The site considered here, on a nucleotidyltransferase domain-containing protein from Chloroflexota, poses a problem of mixed chemistry. Its helices display leucines, alanines and a phenylalanine beside acidic and basic residues. A binder has to cover nonpolar surface while compensating any charged group that it takes out of water.

The target sequence is: MISPEKMAEYRRTAQKRQATAVAKLDERFALGQTIARELADLLRADFGAEQVFLFGSLTDRDLFHTRSDIDLAAWGIAEGRYLAAVAAVTGHQTAFSVDLVRLVETEGIAL

The starting binder is an antibody Fv: VH: QVQLVETGGGLVQPGGSLRLSCEASEIGLSGRLSTWVRQAPGKGLEWVSLILAIGLIYLSDSLKGRFTVSRDNSKNTMNLEMNSLRAGDTAVYYCARPEGRGKWGLDVWGQGTTVTVSS VL: AIQLTQSPSSLSASVGDRVTITCQATHDIYNALNWYQQKPGKAPKLLIYDANKLQTGVPSRFSGSGFGTTFTFTISSLQPEDIATYFCHQTYTLIWIFGPGTKVEIK

A model of the two together, with the target as the first chain:
Amino acid sequence: MISPEKMAEYRRTAQKRQATAVAKLDERFALGQTIARELADLLRADFGAEQVFLFGSLTDRDLFHTRSDIDLAAWGIAEGRYLAAVAAVTGHQTAFSVDLVRLVETEGIAL
Amino acid sequence: QVQLVETGGGLVQPGGSLRLSCEASEIGLSGRLSTWVRQAPGKGLEWVSLILAIGLIYLSDSLKGRFTVSRDNSKNTMNLEMNSLRAGDTAVYYCARPEGRGKWGLDVWGQGTTVTVSS
Amino acid sequence: AIQLTQSPSSLSASVGDRVTITCQATHDIYNALNWYQQKPGKAPKLLIYDANKLQTGVPSRFSGSGFGTTFTFTISSLQPEDIATYFCHQTYTLIWIFGPGTKVEIK
């Protein structure tokens, strides 16, 4: 049999654990955004990227979870540089998995 | 025009160590990728290492554990530390880089410095 | 790891001849291949980058072509000053490789 005082204690413990989990997720979200900016700098400096975009769950805290990737898209990376760019962004750090999409224009698109 | 100058070559005994330096005449190494390439007498070109503009370092698999590459942006120098030297490391060592950002064709080369490993 | 071969390993031709050198990669490297000229006692000189782009200041008799695994370097009309060894170079990966070289001589 659980007393009203014991029930209140259980609720306080659960609230504390939830707040800690939210704080840790907030820190990871900020870290992911910092790393994404470093990777964008790398892509521009070494791989000829003209524009780099962040997409996916790092753009919206409400979509973000503990296993979220860093999702990047870039204009200006030549086809023959793409594998090296992927290797560099995935090897830069280990805290996140990184996906890189090379943006290209399709030939023959009518205006 | 940027110029690259290698220094630190010389005669060394097997098992010995040398430190090579590549100095650029302008502020250029920190803003461009840089590479070490070697050539044994009468042989072809062998890639040694790459430093990306952002500072990431890649080294030939056969040289890992014996050679270390670094860059000092304040001195505009790239360094190659060679340890446990062998006769097969005898070569002319060049540093090279591209002129343009994002270009990986090596259009700037030093004159090379000679390393001789002999007892 | 990616490996490069060059053929022929050496050749001898007359002034004015068309000279062709082939570089083969073991893997698809797209257009990430450069060509260098090296004269005895000198550092290499970049001639062609990204398979087919002529480096600034390089004479137009030099050209490159190819994509994927097979690349061709051409001197349309061999000149006496073209006596050199020619190397291909892949930059598709962050572990670079040079070809073994092709020695070009005048008959």

Numbering runs sequentially along each chain, not by an antibody scheme. All structures are computed, and each verdict on binding is predicted from a modeled interface rather than measured.

At the start, heavy-chain L52, A53, I54 and L56 in CDR-H2 cover target L42, D46 and F47. Heavy-chain W104 in CDR-H3 hydrogen-bonds to the target D46 backbone and lies against F47, R81 and A84. Light-chain D50 and T91 hold target R81, while light-chain Y30, Y92 and L94 follow the target from E79 to A88. Each variant is compared with its parent, the best design so far, which stays in place unless improved upon.

Heavy-chain Y58F, in CDR-H2, is strongly disfavored by the calculation. The tyrosine only grazes target A88, yet without its hydroxyl the complex cannot be modeled reliably. So faint a contact does not explain the loss.

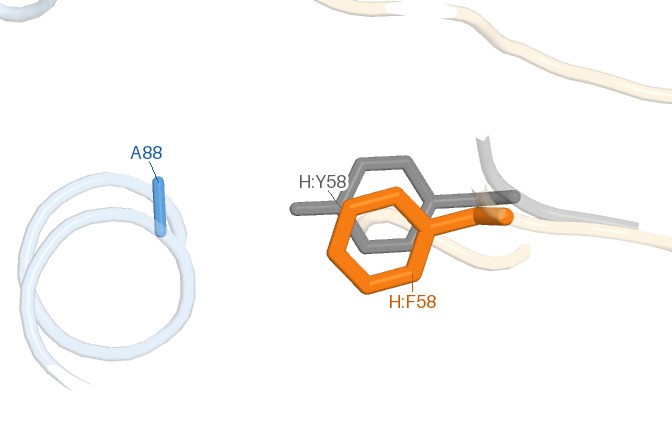
Heavy-chain Y58F near target A88, with the old side chain gray, the new one orange and the target's residues blue. Only one of the repeated predictions is pictured each time, with dashes for its possible hydrogen bonds; the discussion ignores those that don't recur across predictions.

Heavy-chain R101E, in CDR-H3, is predicted to bind better and joins the parent. Both side chains merely brush target R44 and A45, while heavy-chain L52 gains contact with target L42. Replacing a positive charge with a negative one near R44 plausibly helps even without a salt bridge.

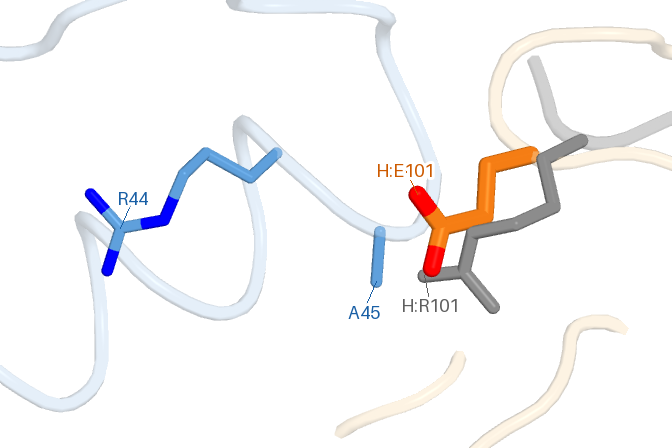
Heavy-chain R101E beside target R44 and A45.

With light-chain N31T, in CDR-L1, computed binding goes down. Asparagine lightly touches target G80, whereas the shorter, branched threonine keeps no consistent contact, so even this peripheral touch may be useful.

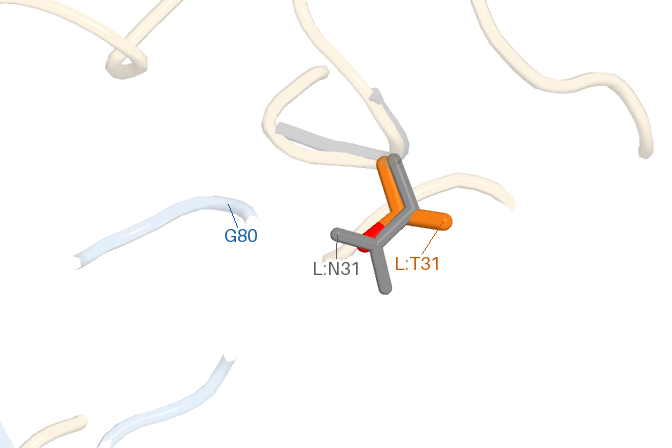
Light-chain N31T beside target G80.

Light-chain D50I, in CDR-L2, is predicted to be severely damaging. Aspartate forms a salt bridge with target R81, and the isoleucine variant has no dependable placement. The likely cost is leaving that arginine without its countercharge.

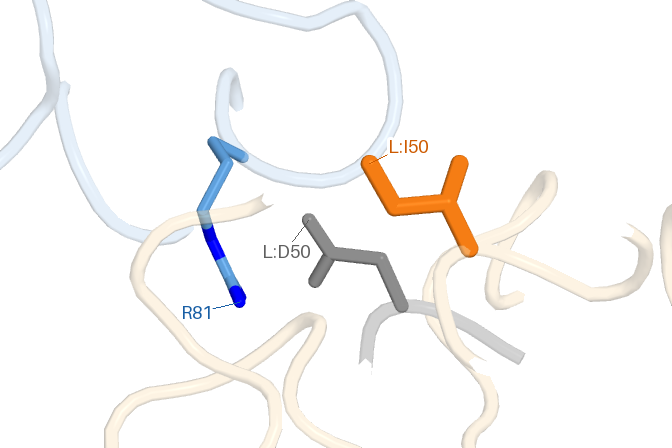
Light-chain D50I with target R81.

Heavy-chain L56E/light-chain L94F is predicted to bind far worse. In the parent, heavy-chain L56 rests on target A88 and H92, and light-chain L94, in CDR-L3, covers target A84, A87 and A88. The variant yields no trustworthy complex. Either a buried charge or an oversized ring could be responsible.

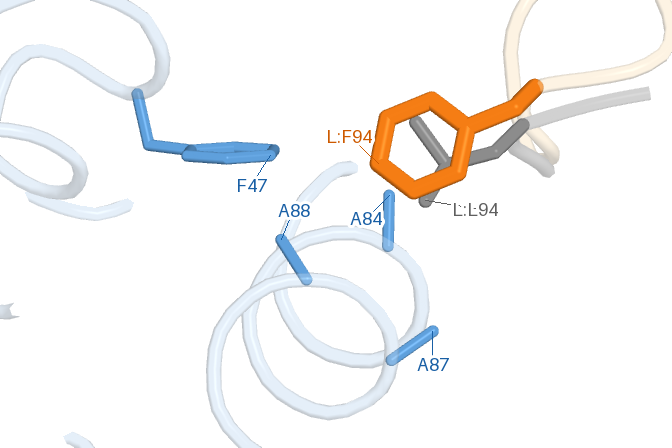
Light-chain L94F with target F47, A84, A87 and A88.

The calculation disfavors light-chain Y30S/T93Y. Serine gives up most of the tyrosine's contact with target E79 and G80. The new Y93 in CDR-L3 lies more fully against target L83, but light-chain L94 loses target A87. A gained contact need not make a pair profitable.

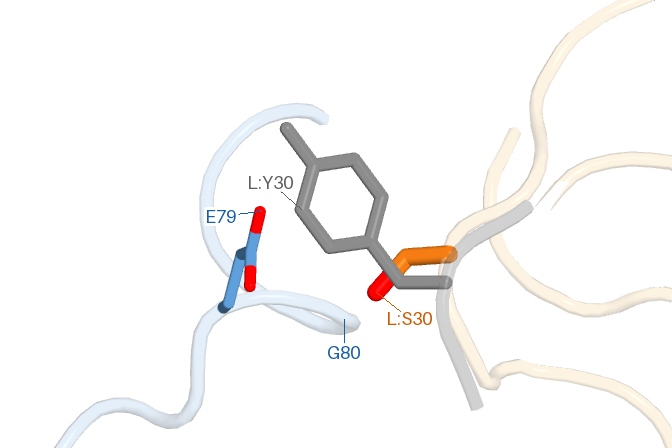
Light-chain Y30S with target E79 and G80.

For heavy-chain L33V/light-chain L94Y, computed binding drops sharply, and no reliable complex emerges. Heavy-chain L33 in CDR-H1 only skims target D46, so suspicion falls on replacing the leucine over the target's alanines, although this pair cannot separate the effects.

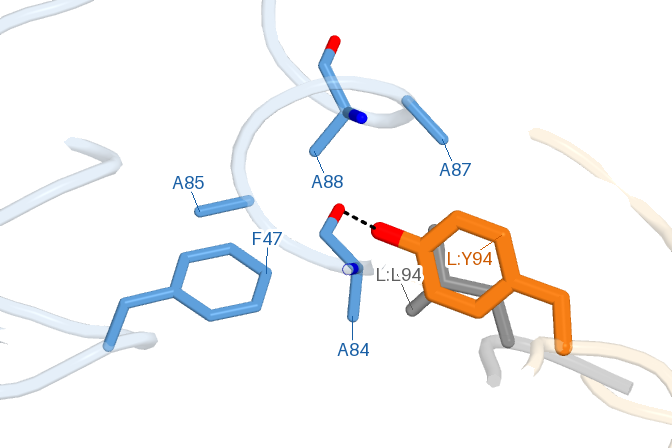
Light-chain L94Y with target F47, A84, A87 and A88.

Light-chain Y30W is predicted to bind much worse. Tryptophan meets target E79 and G80 just as tyrosine does, while heavy-chain I54 loses target E38. The larger ring may shift the whole Fv, but the local contacts do not explain the penalty.

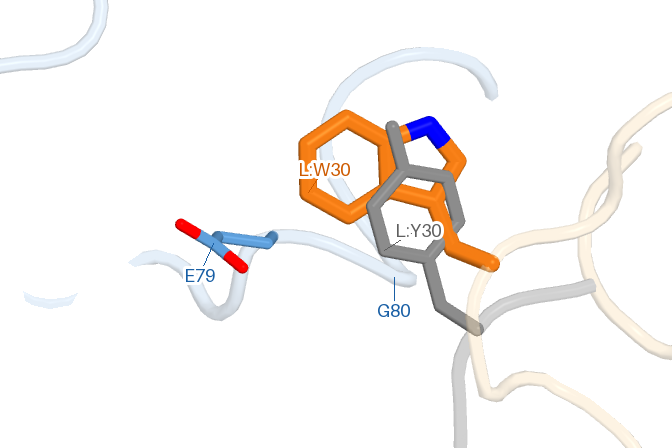
Light-chain Y30W with target E79 and G80.

Heavy-chain Y58V lowers computed binding. Valine loses the tyrosine's light touch on target A87 and A88. Nearby, heavy-chain L52 leaves target L42, heavy-chain I54 leaves target E38, and heavy-chain L56 trades target H92 for G91. Together with Y58F, this suggests that the whole tyrosine, hydroxyl included, helps position CDR-H2.

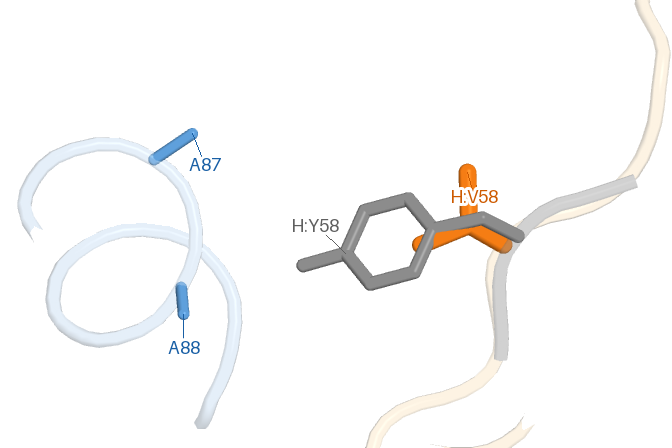
Heavy-chain Y58V near target A87 and A88.

Light-chain L94W is heavily disfavored by the calculation. Leucine's fit over target A84, A87 and A88 gives way to an uncertain binding geometry. Alanines let a partner approach a helix closely, probably leaving too little room for an indole.

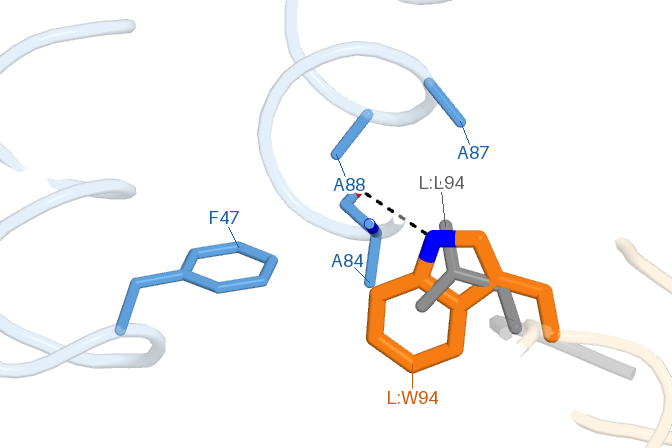
Light-chain L94W with target F47, A84, A87 and A88.

Light-chain L94R is predicted to be very damaging, with no settled placement on the target. Arginine is long and charged, and the alanine methyl groups that suit leucine offer nothing to replace its water.

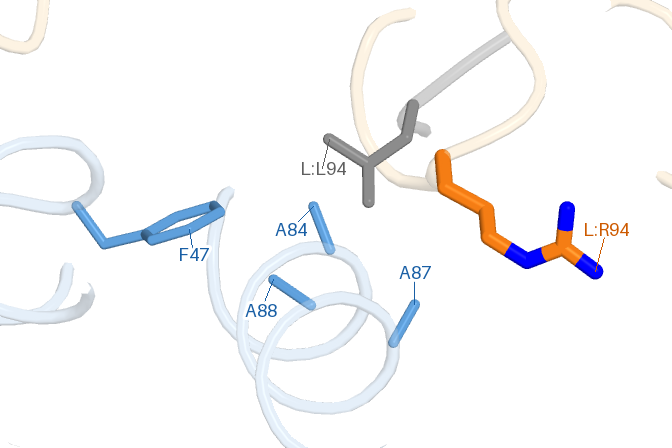
Light-chain L94R with target F47, A84, A87 and A88.

With light-chain Y30F/Y92W, computed binding falls steeply. The parent's Y30 covers target E79 and G80, and its Y92 in CDR-L3 covers target G80 and L83. The variant cannot be placed with confidence. Keeping both positions aromatic is evidently insufficient, though either mutation could be at fault.

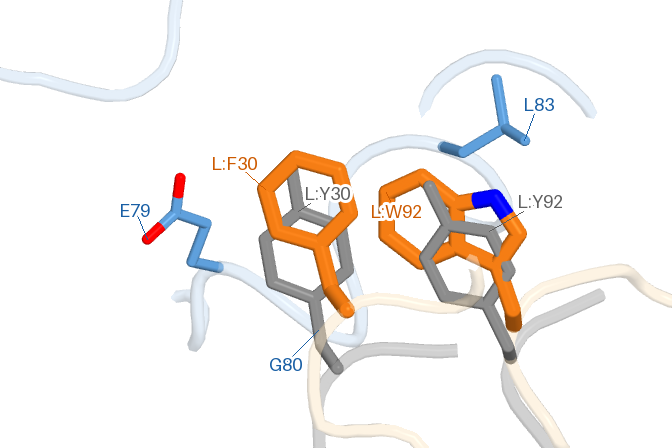
Light-chain Y30F/Y92W with target E79, G80 and L83.

Heavy-chain I54Y/light-chain Y30E is favored by the calculation, and both mutations enter the parent. Heavy-chain Y54 keeps target E38 and L42, exchanges H92 for D41, and adds a backbone hydrogen bond to target D46. Light-chain E30 gives up packing against target E79 but hydrogen-bonds to the G80 backbone, while light-chain N31 takes over the E79 contact. Neither mutation can be credited alone.

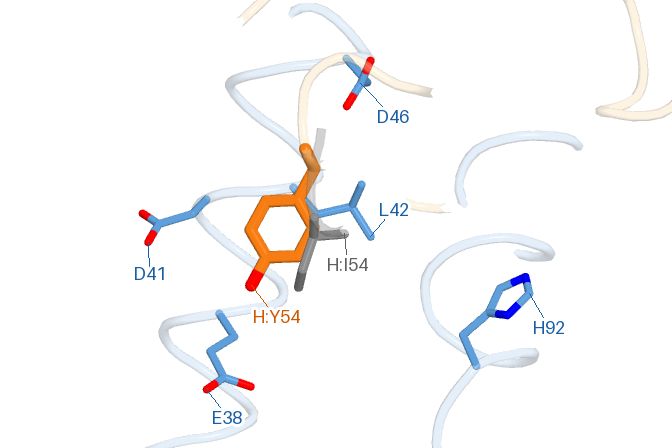
Heavy-chain I54Y with target E38, D41, L42, D46 and H92.

Light-chain L94Y, now on its own, is predicted to bind far worse. Tyrosine reaches target F47 and hydrogen-bonds to the A84 backbone, but abandons A87 and A88. Other hydrogen bonds form, while the two just gained disappear. The ring seems to be accommodated only by disturbing the wider interface.

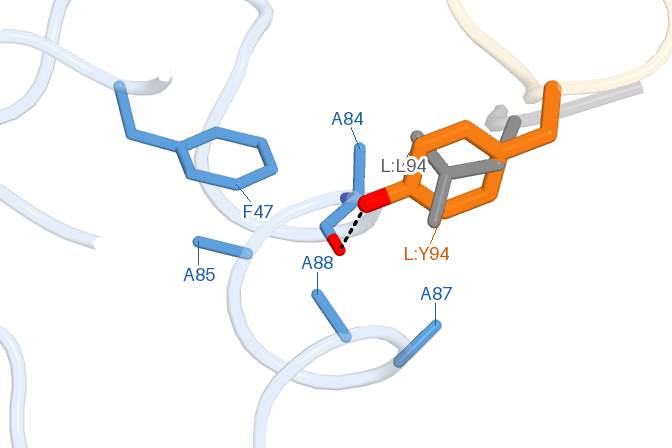
Light-chain L94Y with target F47, A84, A85, A87 and A88.

The calculation strongly disfavors heavy-chain L33R/W104I and finds no convincing complex. Isoleucine cannot supply tryptophan's hydrogen bond to the target D46 backbone, and is unlikely to span F47, R81 and A84. That loss is a plausible cause, but the arginine replacing a marginal contact with D46 may contribute.

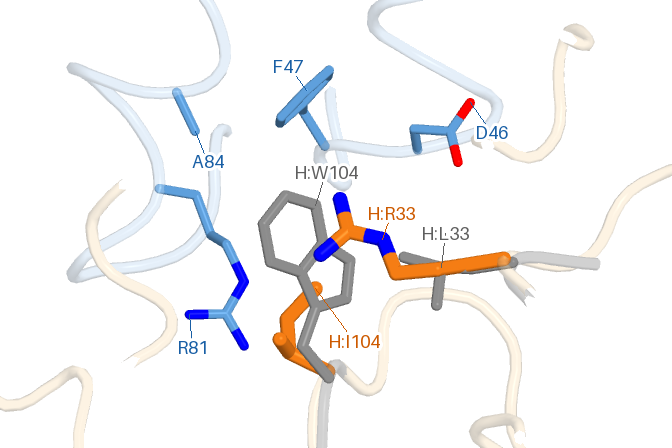
Heavy-chain L33R/W104I laid onto the parent's pose, with target D46, F47, R81 and A84.

Heavy-chain A53S/L56Y is predicted to be advantageous and becomes the parent. Serine retains the backbone hydrogen bond to target D46 and adds one through its hydroxyl. Tyrosine keeps target H92 and reaches L39 in place of L42, which heavy-chain L52 now covers. Heavy-chain E101 and G102 also form backbone-to-backbone hydrogen bonds with target A45 and D46. Better anchoring of this helix end may explain the pair's gain.

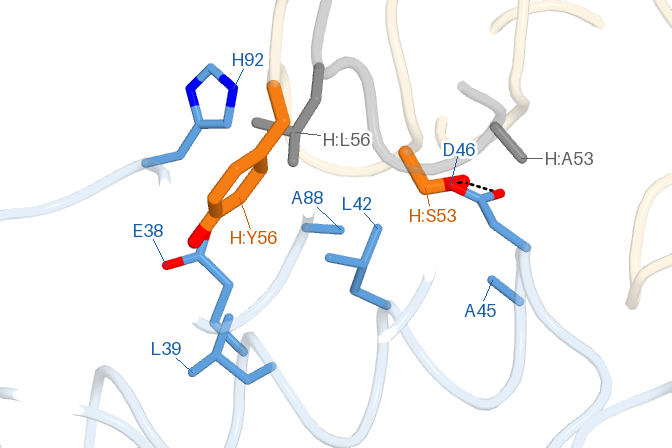
Heavy-chain A53S/L56Y with target L39, L42, A45, D46 and H92.

Heavy-chain Y54E/W104Q is predicted to bind worse. Glutamate keeps target L42 but loses E38 and brings a like charge near D41. Glutamine preserves the hydrogen bond to the target D46 backbone but none of tryptophan's packing. Repulsion and lost nonpolar contact could both matter.

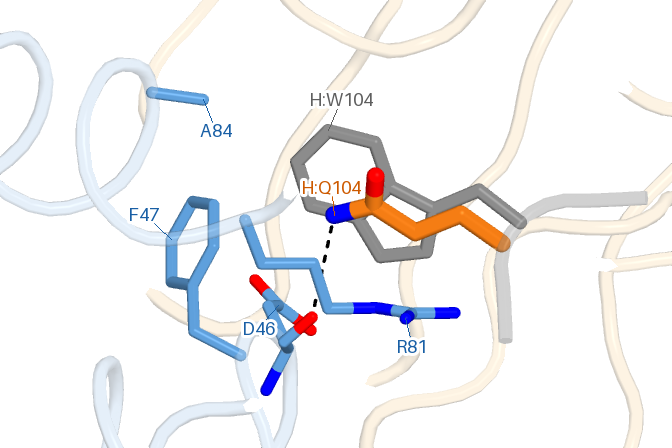
Heavy-chain W104Q with target D46, F47, R81 and A84.

With heavy-chain Y54I, computed binding goes up, and this reversion is kept. Isoleucine holds target E38 and L42 without reaching D41, and light-chain L94 loses target A87, so the contacts do not explain the gain. The result hints that light-chain Y30E drove the earlier paired improvement, although the neighboring residues have since changed.

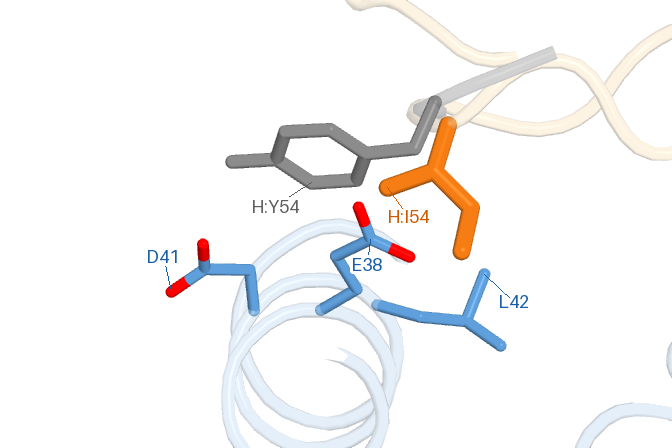
Heavy-chain Y54I with target E38, D41 and L42.

The best design overall carries heavy-chain A53S/L56Y/R101E and light-chain Y30E. It has a confidently modeled interface and is predicted to bind far better than the start.

Its sequence is: VH: QVQLVETGGGLVQPGGSLRLSCEASEIGLSGRLSTWVRQAPGKGLEWVSLILSIGYIYLSDSLKGRFTVSRDNSKNTMNLEMNSLRAGDTAVYYCARPEGEGKWGLDVWGQGTTVTVSS VL: AIQLTQSPSSLSASVGDRVTITCQATHDIENALNWYQQKPGKAPKLLIYDANKLQTGVPSRFSGSGFGTTFTFTISSLQPEDIATYFCHQTYTLIWIFGPGTKVEIK

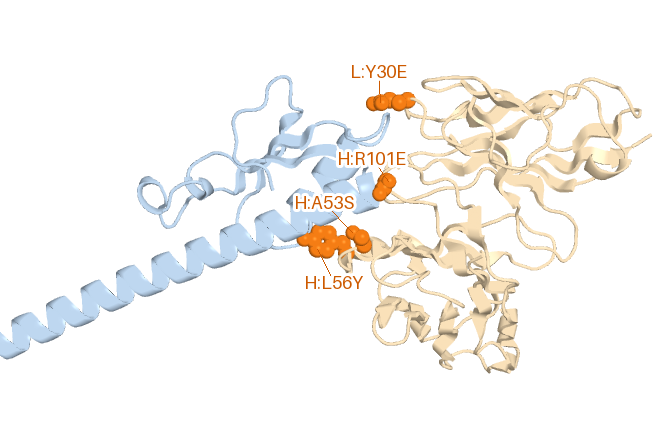
The final complex, with the target pale blue, the binder pale orange and side chains that differ from the start as orange spheres.

The predictions favor a binder centered on target D46 and R81. Heavy-chain W104 spans the two with a broad ring that also donates a hydrogen bond, and light-chain D50 supplies the countercharge for R81, supported by a hydrogen bond from light-chain T91. Around target R44 to D46, they favor an acid over arginine at heavy-chain 101 and a small hydroxyl at heavy-chain 53, the latter tested only together with the tyrosine at 56 that covers target L39, L42 and H92.

On the target's helical faces, the calculation prefers aliphatic side chains of moderate size: isoleucine at heavy-chain 54 and, above all, leucine at light-chain 94. At the edges it favors tyrosine at heavy-chain 58, which hydrogen-bonds to target H92 in the final model, and the combination of light-chain E30, N31 and Y92 along target E79, G80 and L83. The predictions argue against aromatic rings or arginine at light-chain 94, tryptophan at light-chain 30, trimming heavy-chain Y58 and removing the acid at light-chain 50. On the evidence of paired mutations only, they also discourage replacing heavy-chain W104 or placing an acid beside target D41.